Biochemist: The starting design is a nanobody against a transcriptional regulator from Ornithobacterium rhinotracheale, possibly just one domain of it.

Target: MKTITKQKSKFKVGERVLISPEVTHKENWIEGVVIDVEDNPFVGFVISAETKDENIYFEKEYLFKKINE

Starting nanobody: QVQLVESGGGLVRPGGSLRLSCAASGSISSLLLVGWYRQAPGKQRELVARIFRAGYLRYADSVKGRFTISRDNAKNAVYLQMNSLKPEDTAVYYCNAIQRGDTLEEYWGQGTQVTVSS

A model of the two together, with the target as the first chain:
Amino acid sequence: MKTITKQKSKFKVGERVLISPEVTHKENWIEGVVIDVEDNPFVGFVISAETKDENIYFEKEYLFKKINE
Amino acid sequence: QVQLVESGGGLVRPGGSLRLSCAASGSISSLLLVGWYRQAPGKQRELVARIFRAGYLRYADSVKGRFTISRDNAKNAVYLQMNSLKPEDTAVYYCNAIQRGDTLEEYWGQGTQVTVSS
């Protein structure tokens, strides 16, 4: 019997993050709050984040980064 | 396509309570979020509360401590418990949902009237 260790995203719901210009079509990374983390079997983790103006963006994990990194 | 139907509105005296319900035609557990907005005559529609699929909650400052949003996946419904109602809570309350597919798709109910008056 094999033990399966579930992989965790590097982001957590409620966390402040930066959202890539590739996603927002803005010139710089902008801040949002993670509202959902989906473990998609085909593309890996998909992050959804809400910005101050209530827009929601979702994309693959690598298009988001930590505020202090 | 998701259909949303609100119920539970009515007339209530200040200090009273109401419980709004939002029933969805599709599985509510697949929606990215479900929430409540309200619009009073002559005012812009404003967020009241949201519950996200992952359990994150958001409330407008004006209702914190008085209103509670909750979700019942078995009954496929979202609820807004409104306590300590004030005349300024008078509005049409709308259920709202966002489904995430290739893009975000937004759905609105027809609304339910809440009137807080002596």

How does it sit?

Structural biologist: Mostly against the target's strands. Numbering each chain sequentially, Leu32 in CDR1 lies on target Ile35 and Asp36. In CDR2, Phe52 and Tyr56 touch target Ile35, and Ala54 meets target Val13. Arg50 and Arg58 form salt bridges with target Glu50, and Arg53 with target Asp36. In CDR3, Arg100 pairs with target Glu38, while Leu104 covers target Ile56 and Phe58. All structures and binding effects here are computed predictions, not measurements.

Biochemist: Is Y56R, in CDR2, tolerated without loss of affinity?

Structural biologist: Yes, and predicted affinity even improves. Tyrosine touches target Ile35, whereas arginine lies along target Val13 and Gly14. Binder Leu33 gains contact with target Ile56, Phe52 with target Glu50, and Arg50 with the backbone of target Glu54, suggesting a better overall seating. This becomes the current lead.

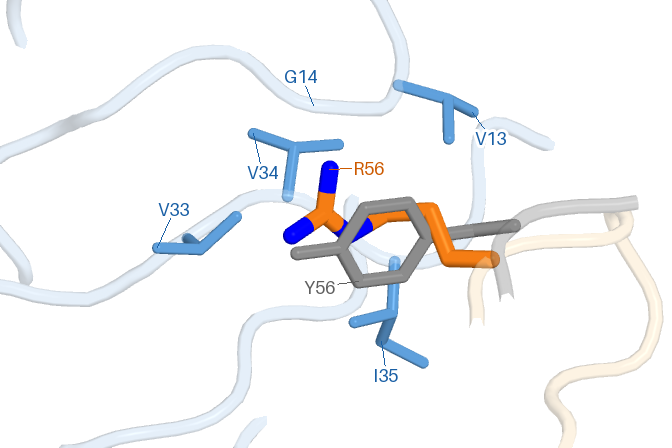
Y56R near target Val13, Gly14 and Ile35, with the old side chain gray, the new one orange and target residues blue. Throughout, dashed lines are the polar contacts of just the one model drawn; some don't hold up in repeat predictions, and the text doesn't count them.

Biochemist: Should I expect F52W with R56K to leave binding intact, or change it?

Structural biologist: Expect a large change for the worse. No reliable pose emerges. Tryptophan may crowd the space by target Ile35, or lysine may fit target Val13 poorly, but this trial cannot separate them.

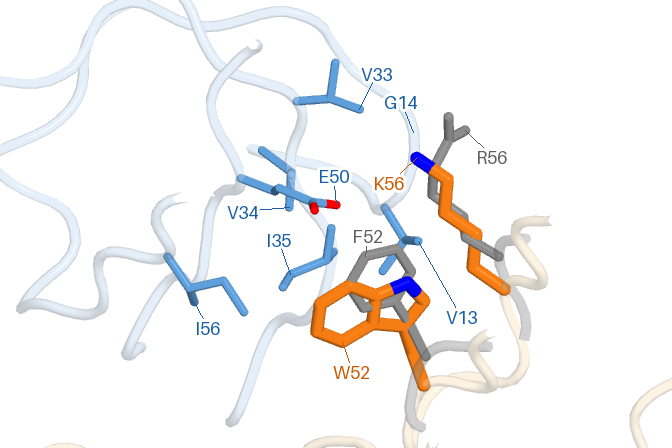
F52W and R56K near target Val13, Ile35 and Glu50.

Biochemist: Would A54L, in CDR2, be a step backward?

Structural biologist: Yes, predicted binding worsens. Alanine's contact with target Val13 gives way to leucine against target Asp36, plausibly a poorer partner for a hydrophobic side chain.

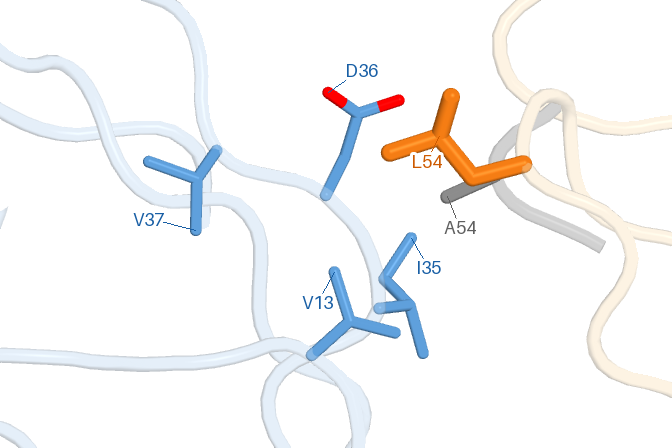
A54L near target Val13 and Asp36.

Biochemist: Is F52M tolerated?

Structural biologist: No, predicted affinity falls sharply, and the binder's placement becomes uncertain. Phenylalanine rests on target Ile35 and Glu50, and flexible methionine may be unable to reproduce that flat packing surface.

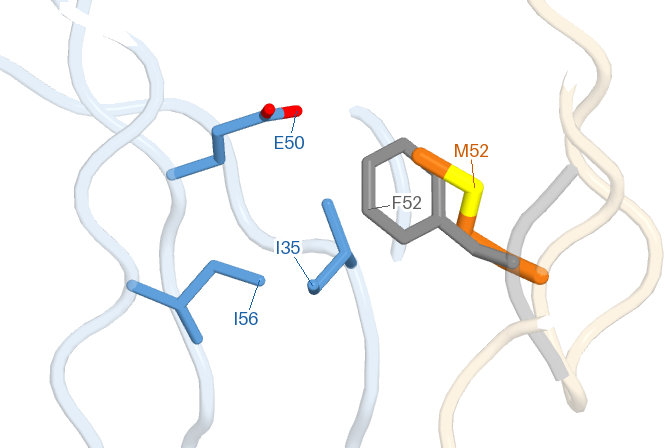
F52M near target Ile35, Glu50 and Ile56.

Biochemist: Should R53K with R58K, both in CDR2, leave binding intact?

Structural biologist: No, it is predicted to be far worse, with no dependable pose. In the current lead, the arginines pair with target Asp36 and Glu50, and Arg58 also hydrogen-bonds to the backbone of target Thr51 and Lys52. Lysine keeps the charge, so reach or hydrogen bonding probably matters at one or both positions.

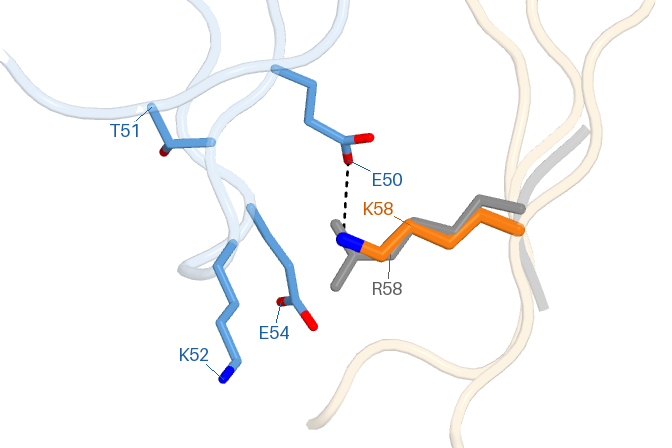
R58K near target Glu50, Thr51 and Lys52.

Biochemist: Would L33V in CDR1, together with F52K, set the binder back?

Structural biologist: Yes, modelled binding worsens greatly, and no clear pose remains. Valine may fall short of target Ile56, while lysine would bring charge beside hydrophobic target Ile35. Either could contribute.

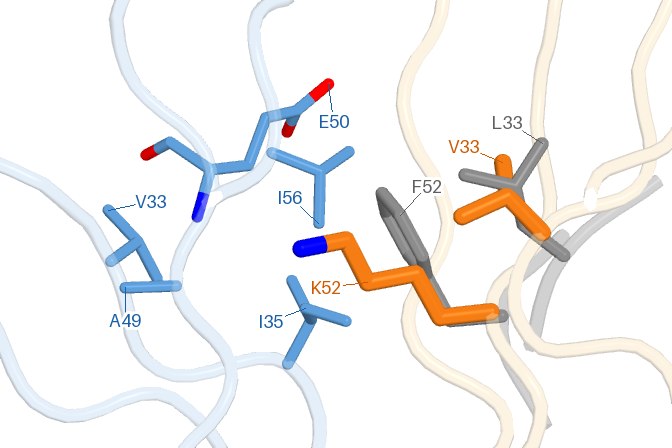
L33V and F52K laid onto the earlier design's pose, near target Ile35, Glu50 and Ile56.

Biochemist: Can the binder take F52L without losing affinity?

Structural biologist: No, the predicted loss is large, and the complex is poorly defined. Leucine is hydrophobic too, so the surface at target Ile35 and Glu50 seems to prefer phenylalanine's particular shape.

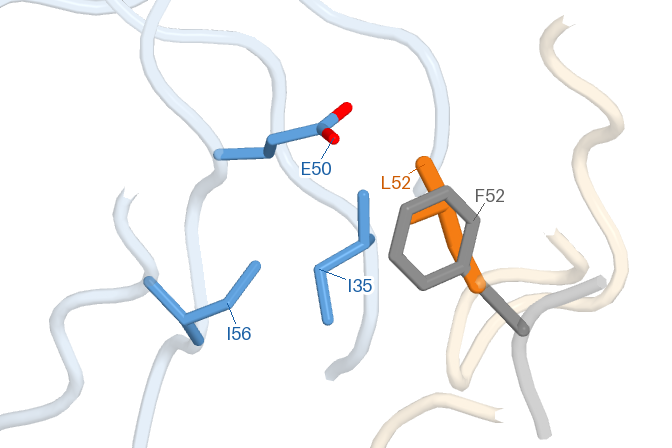
F52L laid onto the earlier design's pose, near target Ile35 and Glu50.

Biochemist: Should I expect L32G in CDR1, with R100L in CDR3, to change binding?

Structural biologist: Yes, much for the worse in the prediction, which settles on no pose. Glycine removes the side chain lying on target Ile35 and Asp36. Leucine cannot keep arginine's salt bridges to target Asp36 and Glu38 or its hydrogen bond to target Ser48. Either loss could be responsible.

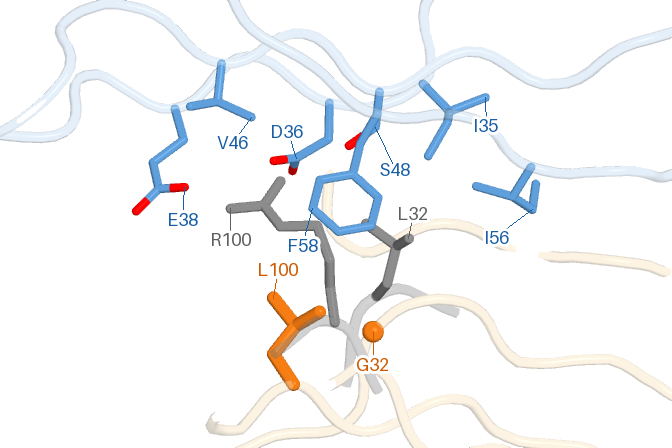
L32G and R100L laid onto the earlier design's pose, near target Ile35, Asp36 and Glu38.

Biochemist: Would R50S, in CDR2, be a step backward?

Structural biologist: Yes, a large predicted one, leaving the pose uncertain. Serine probably loses both arginine's salt bridge to target Glu50 and its hydrogen bond to the backbone of target Glu54.

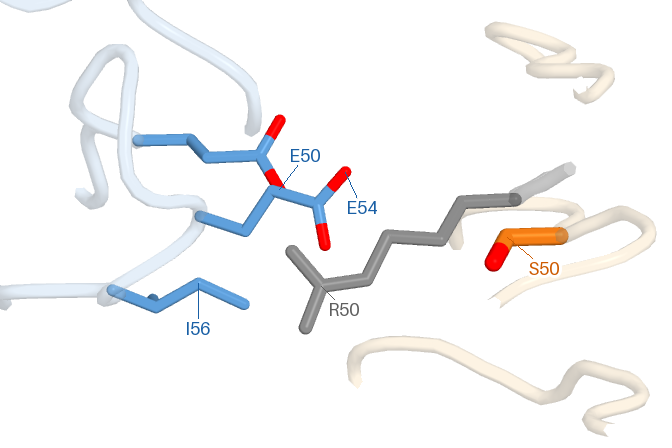
R50S near target Glu50 and Glu54.

Biochemist: Is L104N, in CDR3, tolerated?

Structural biologist: No, computed affinity drops steeply. Leucine spans target Ile56 and Phe58, but asparagine touches only the latter. A polar amide likely suits this hydrophobic patch poorly.

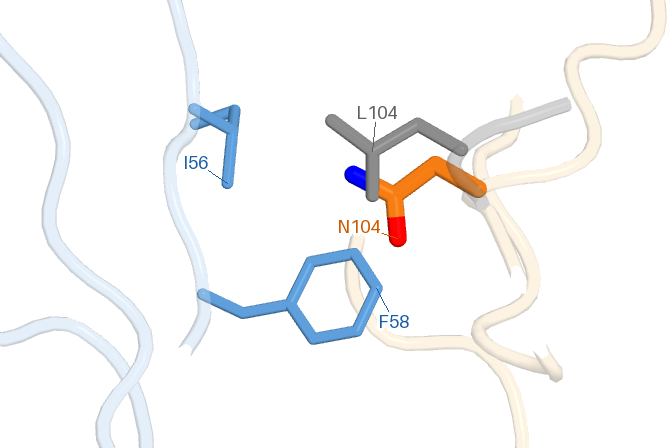
L104N near target Ile56 and Phe58.

Biochemist: Should R58Q leave binding intact, or change it?

Structural biologist: The predicted change is for the worse. Neutral glutamine makes no lasting contact, giving up target Glu50 and the backbone of target Thr51 and Lys52. Binder Leu47 and Arg50 also lose contacts with target Glu54, and Leu33 with target Ile56, suggesting that Arg58 steadies its surroundings.

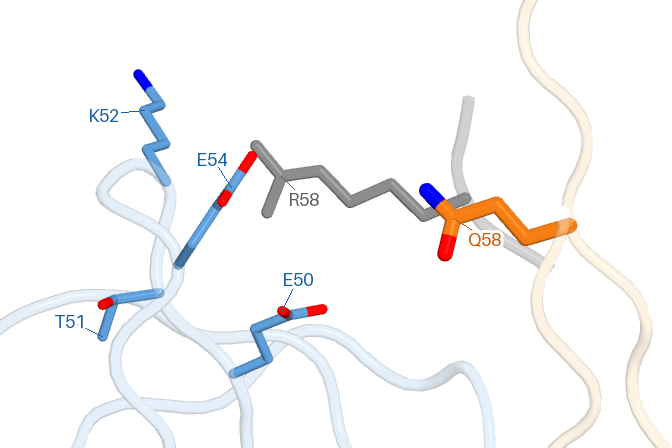
R58Q near target Glu50, Thr51 and Lys52.

Biochemist: Would A54L, together with D102H in CDR3, be a step backward?

Structural biologist: No, a predicted step forward, and both mutations join the current lead. Binder Leu54 now touches target Val13 as well as Asp36. Since A54L alone fares worse, D102H appears to help in this pairing. The contacts don't show how, as position 102 only grazes target Phe58 either way.

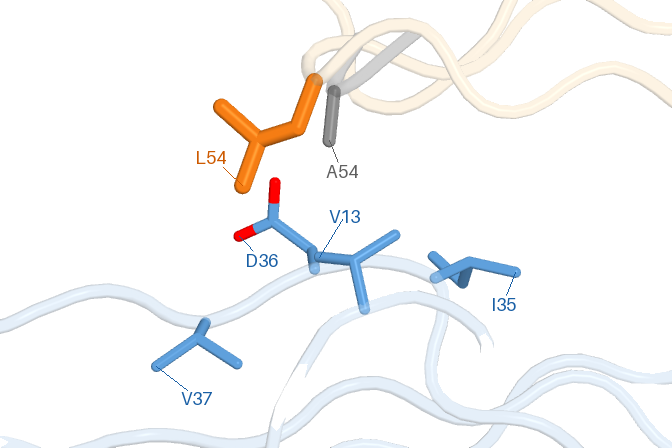
A54L near target Val13, Ile35 and Asp36.

Biochemist: Is L33I with R100K tolerated?

Structural biologist: No, much predicted affinity is lost. Binder Ile33 merely brushes target Ile35 and Ile56. Lys100 keeps both salt bridges but loses the hydrogen bond to target Ser48. Binder Tyr37 and Arg50 also lose hydrogen bonds to target Glu54. Neither mutation can be singled out.

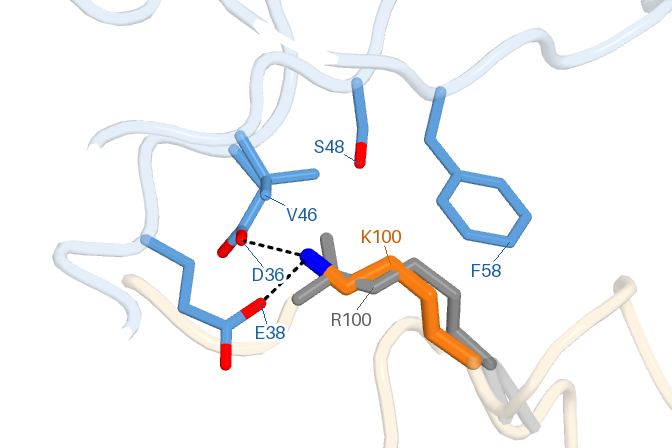
R100K near target Asp36, Glu38 and Ser48.

Biochemist: Should I expect R58K, together with T103Y in CDR3, to alter binding?

Structural biologist: Expect it to be far worse. Binder Lys58 still pairs with target Glu50 but loses the hydrogen bond to the backbone of target Lys52, and the binder's hydrogen bonds to target Glu54 from Tyr37 and Arg50 disappear. Position 103 hardly reaches target Phe58 before or after. Lysine is a plausible cause, but is not isolated.

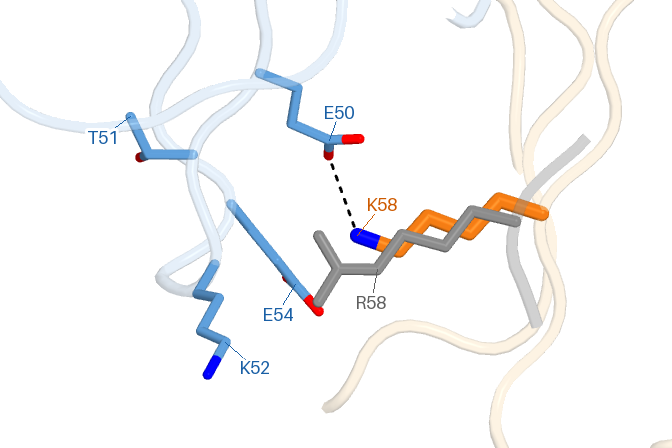
R58K near target Glu50, Lys52 and Glu54.

Biochemist: Would L33M set the binder back?

Structural biologist: No, modelled binding improves, and the current lead takes it on. Leucine rests on target Ile56, whereas methionine has no consistent target contact, so the contacts leave this gain unexplained.

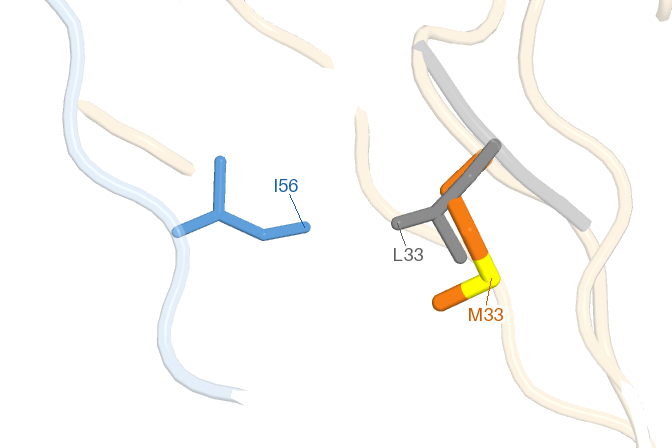
L33M near target Ile56.

Biochemist: Is L32A tolerated without loss of affinity?

Structural biologist: No, predicted affinity falls greatly, with no trustworthy pose. Alanine is probably too small to cover target Ile35 and Asp36 as leucine does.

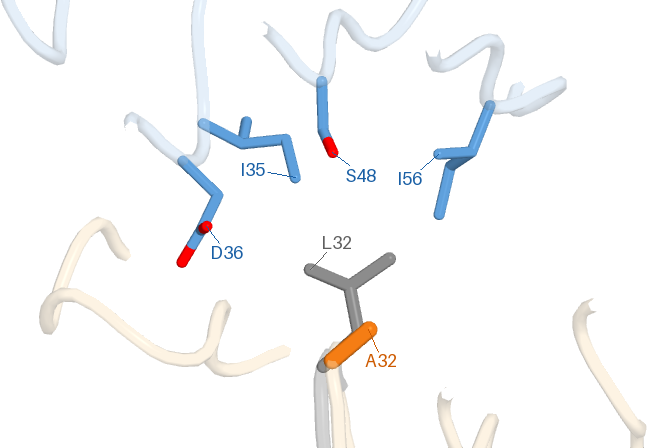
L32A laid onto the earlier design's pose, near target Ile35 and Asp36.

Biochemist: Should L32A with R100S leave binding intact?

Structural biologist: No, it is predicted to be far worse, and the placement is unresolved. Serine would forfeit the salt bridges to target Asp36 and Glu38, but L32A alone is already damaging, so serine's share is unknown.

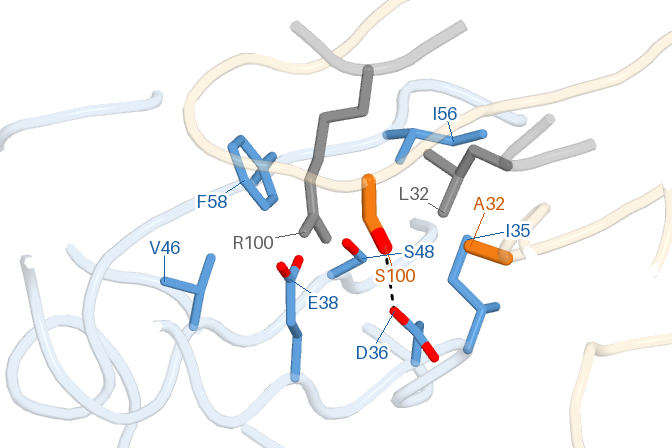
L32A and R100S near target Ile35, Asp36 and Glu38.

Biochemist: Would F52M be a step backward on the current lead?

Structural biologist: Yes, predicted binding again worsens sharply, without a convincing pose. The mutations adopted since apparently cannot compensate for losing the ring against target Ile35 and Glu50.

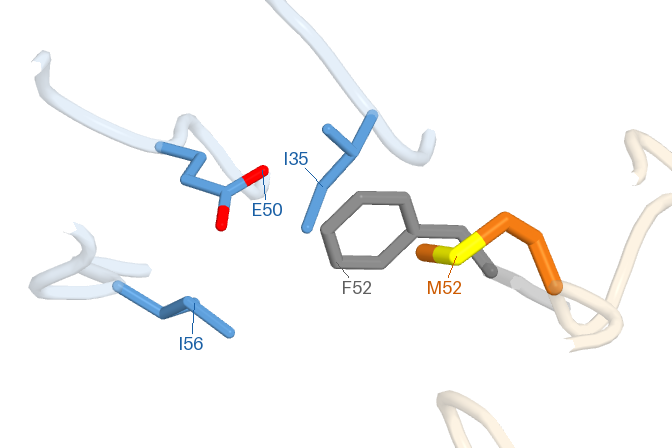
F52M near target Ile35 and Glu50.

Biochemist: Is R58E tolerated?

Structural biologist: No, the computed loss is large. Glutamate holds none of arginine's contacts, and binder Tyr37, Leu47 and Arg50 lose interactions with target Glu54. Repulsion from target Glu50 may explain why the loss is larger than with glutamine.

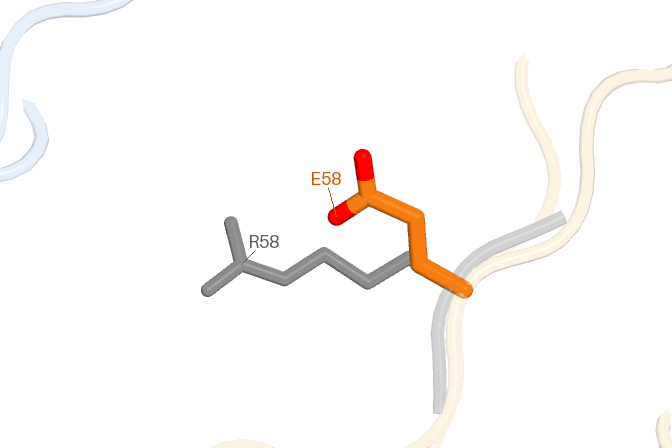
R58E with the old binder laid onto the new pose and no target residue drawn.

Biochemist: Which design is best overall?

Structural biologist: The one carrying L33M, A54L, Y56R and D102H. Its predicted binding is far better than the starting design's, and its interface is confidently modelled.

Final nanobody: QVQLVESGGGLVRPGGSLRLSCAASGSISSLLMVGWYRQAPGKQRELVARIFRLGRLRYADSVKGRFTISRDNAKNAVYLQMNSLKPEDTAVYYCNAIQRGHTLEEYWGQGTQVTVSS

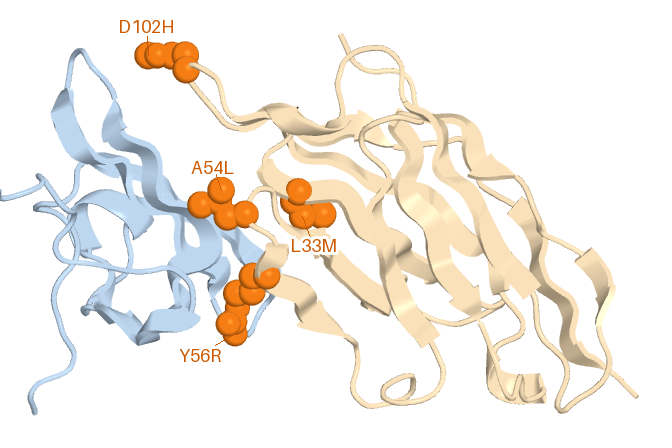
The final complex, with the target pale blue, the binder pale orange and the changed side chains as orange spheres.

Biochemist: What does this target want from a binder?

Structural biologist: The predictions favor well-fitted hydrophobic side chains surrounded by arginines. Binder Leu32 and Phe52 cover target Ile35, and Leu104 covers target Ile56 and Phe58. Binder Arg50 and Arg58 engage target Glu50 and nearby backbone, while Arg56 lies along target Val13 and Gly14. Binder Arg53 and Arg100 meet the acidic patch at target Asp36 and Glu38, though neither is mutated alone. Binder Met33, and Leu54 together with His102, are favored for less clear reasons.

The predictions argue against shrinking binder Leu32, replacing Phe52, making position 104 polar, or removing the positive charge at 50 or 58. Lysine is also a doubtful substitute for arginine, since every combination containing that swap fares far worse.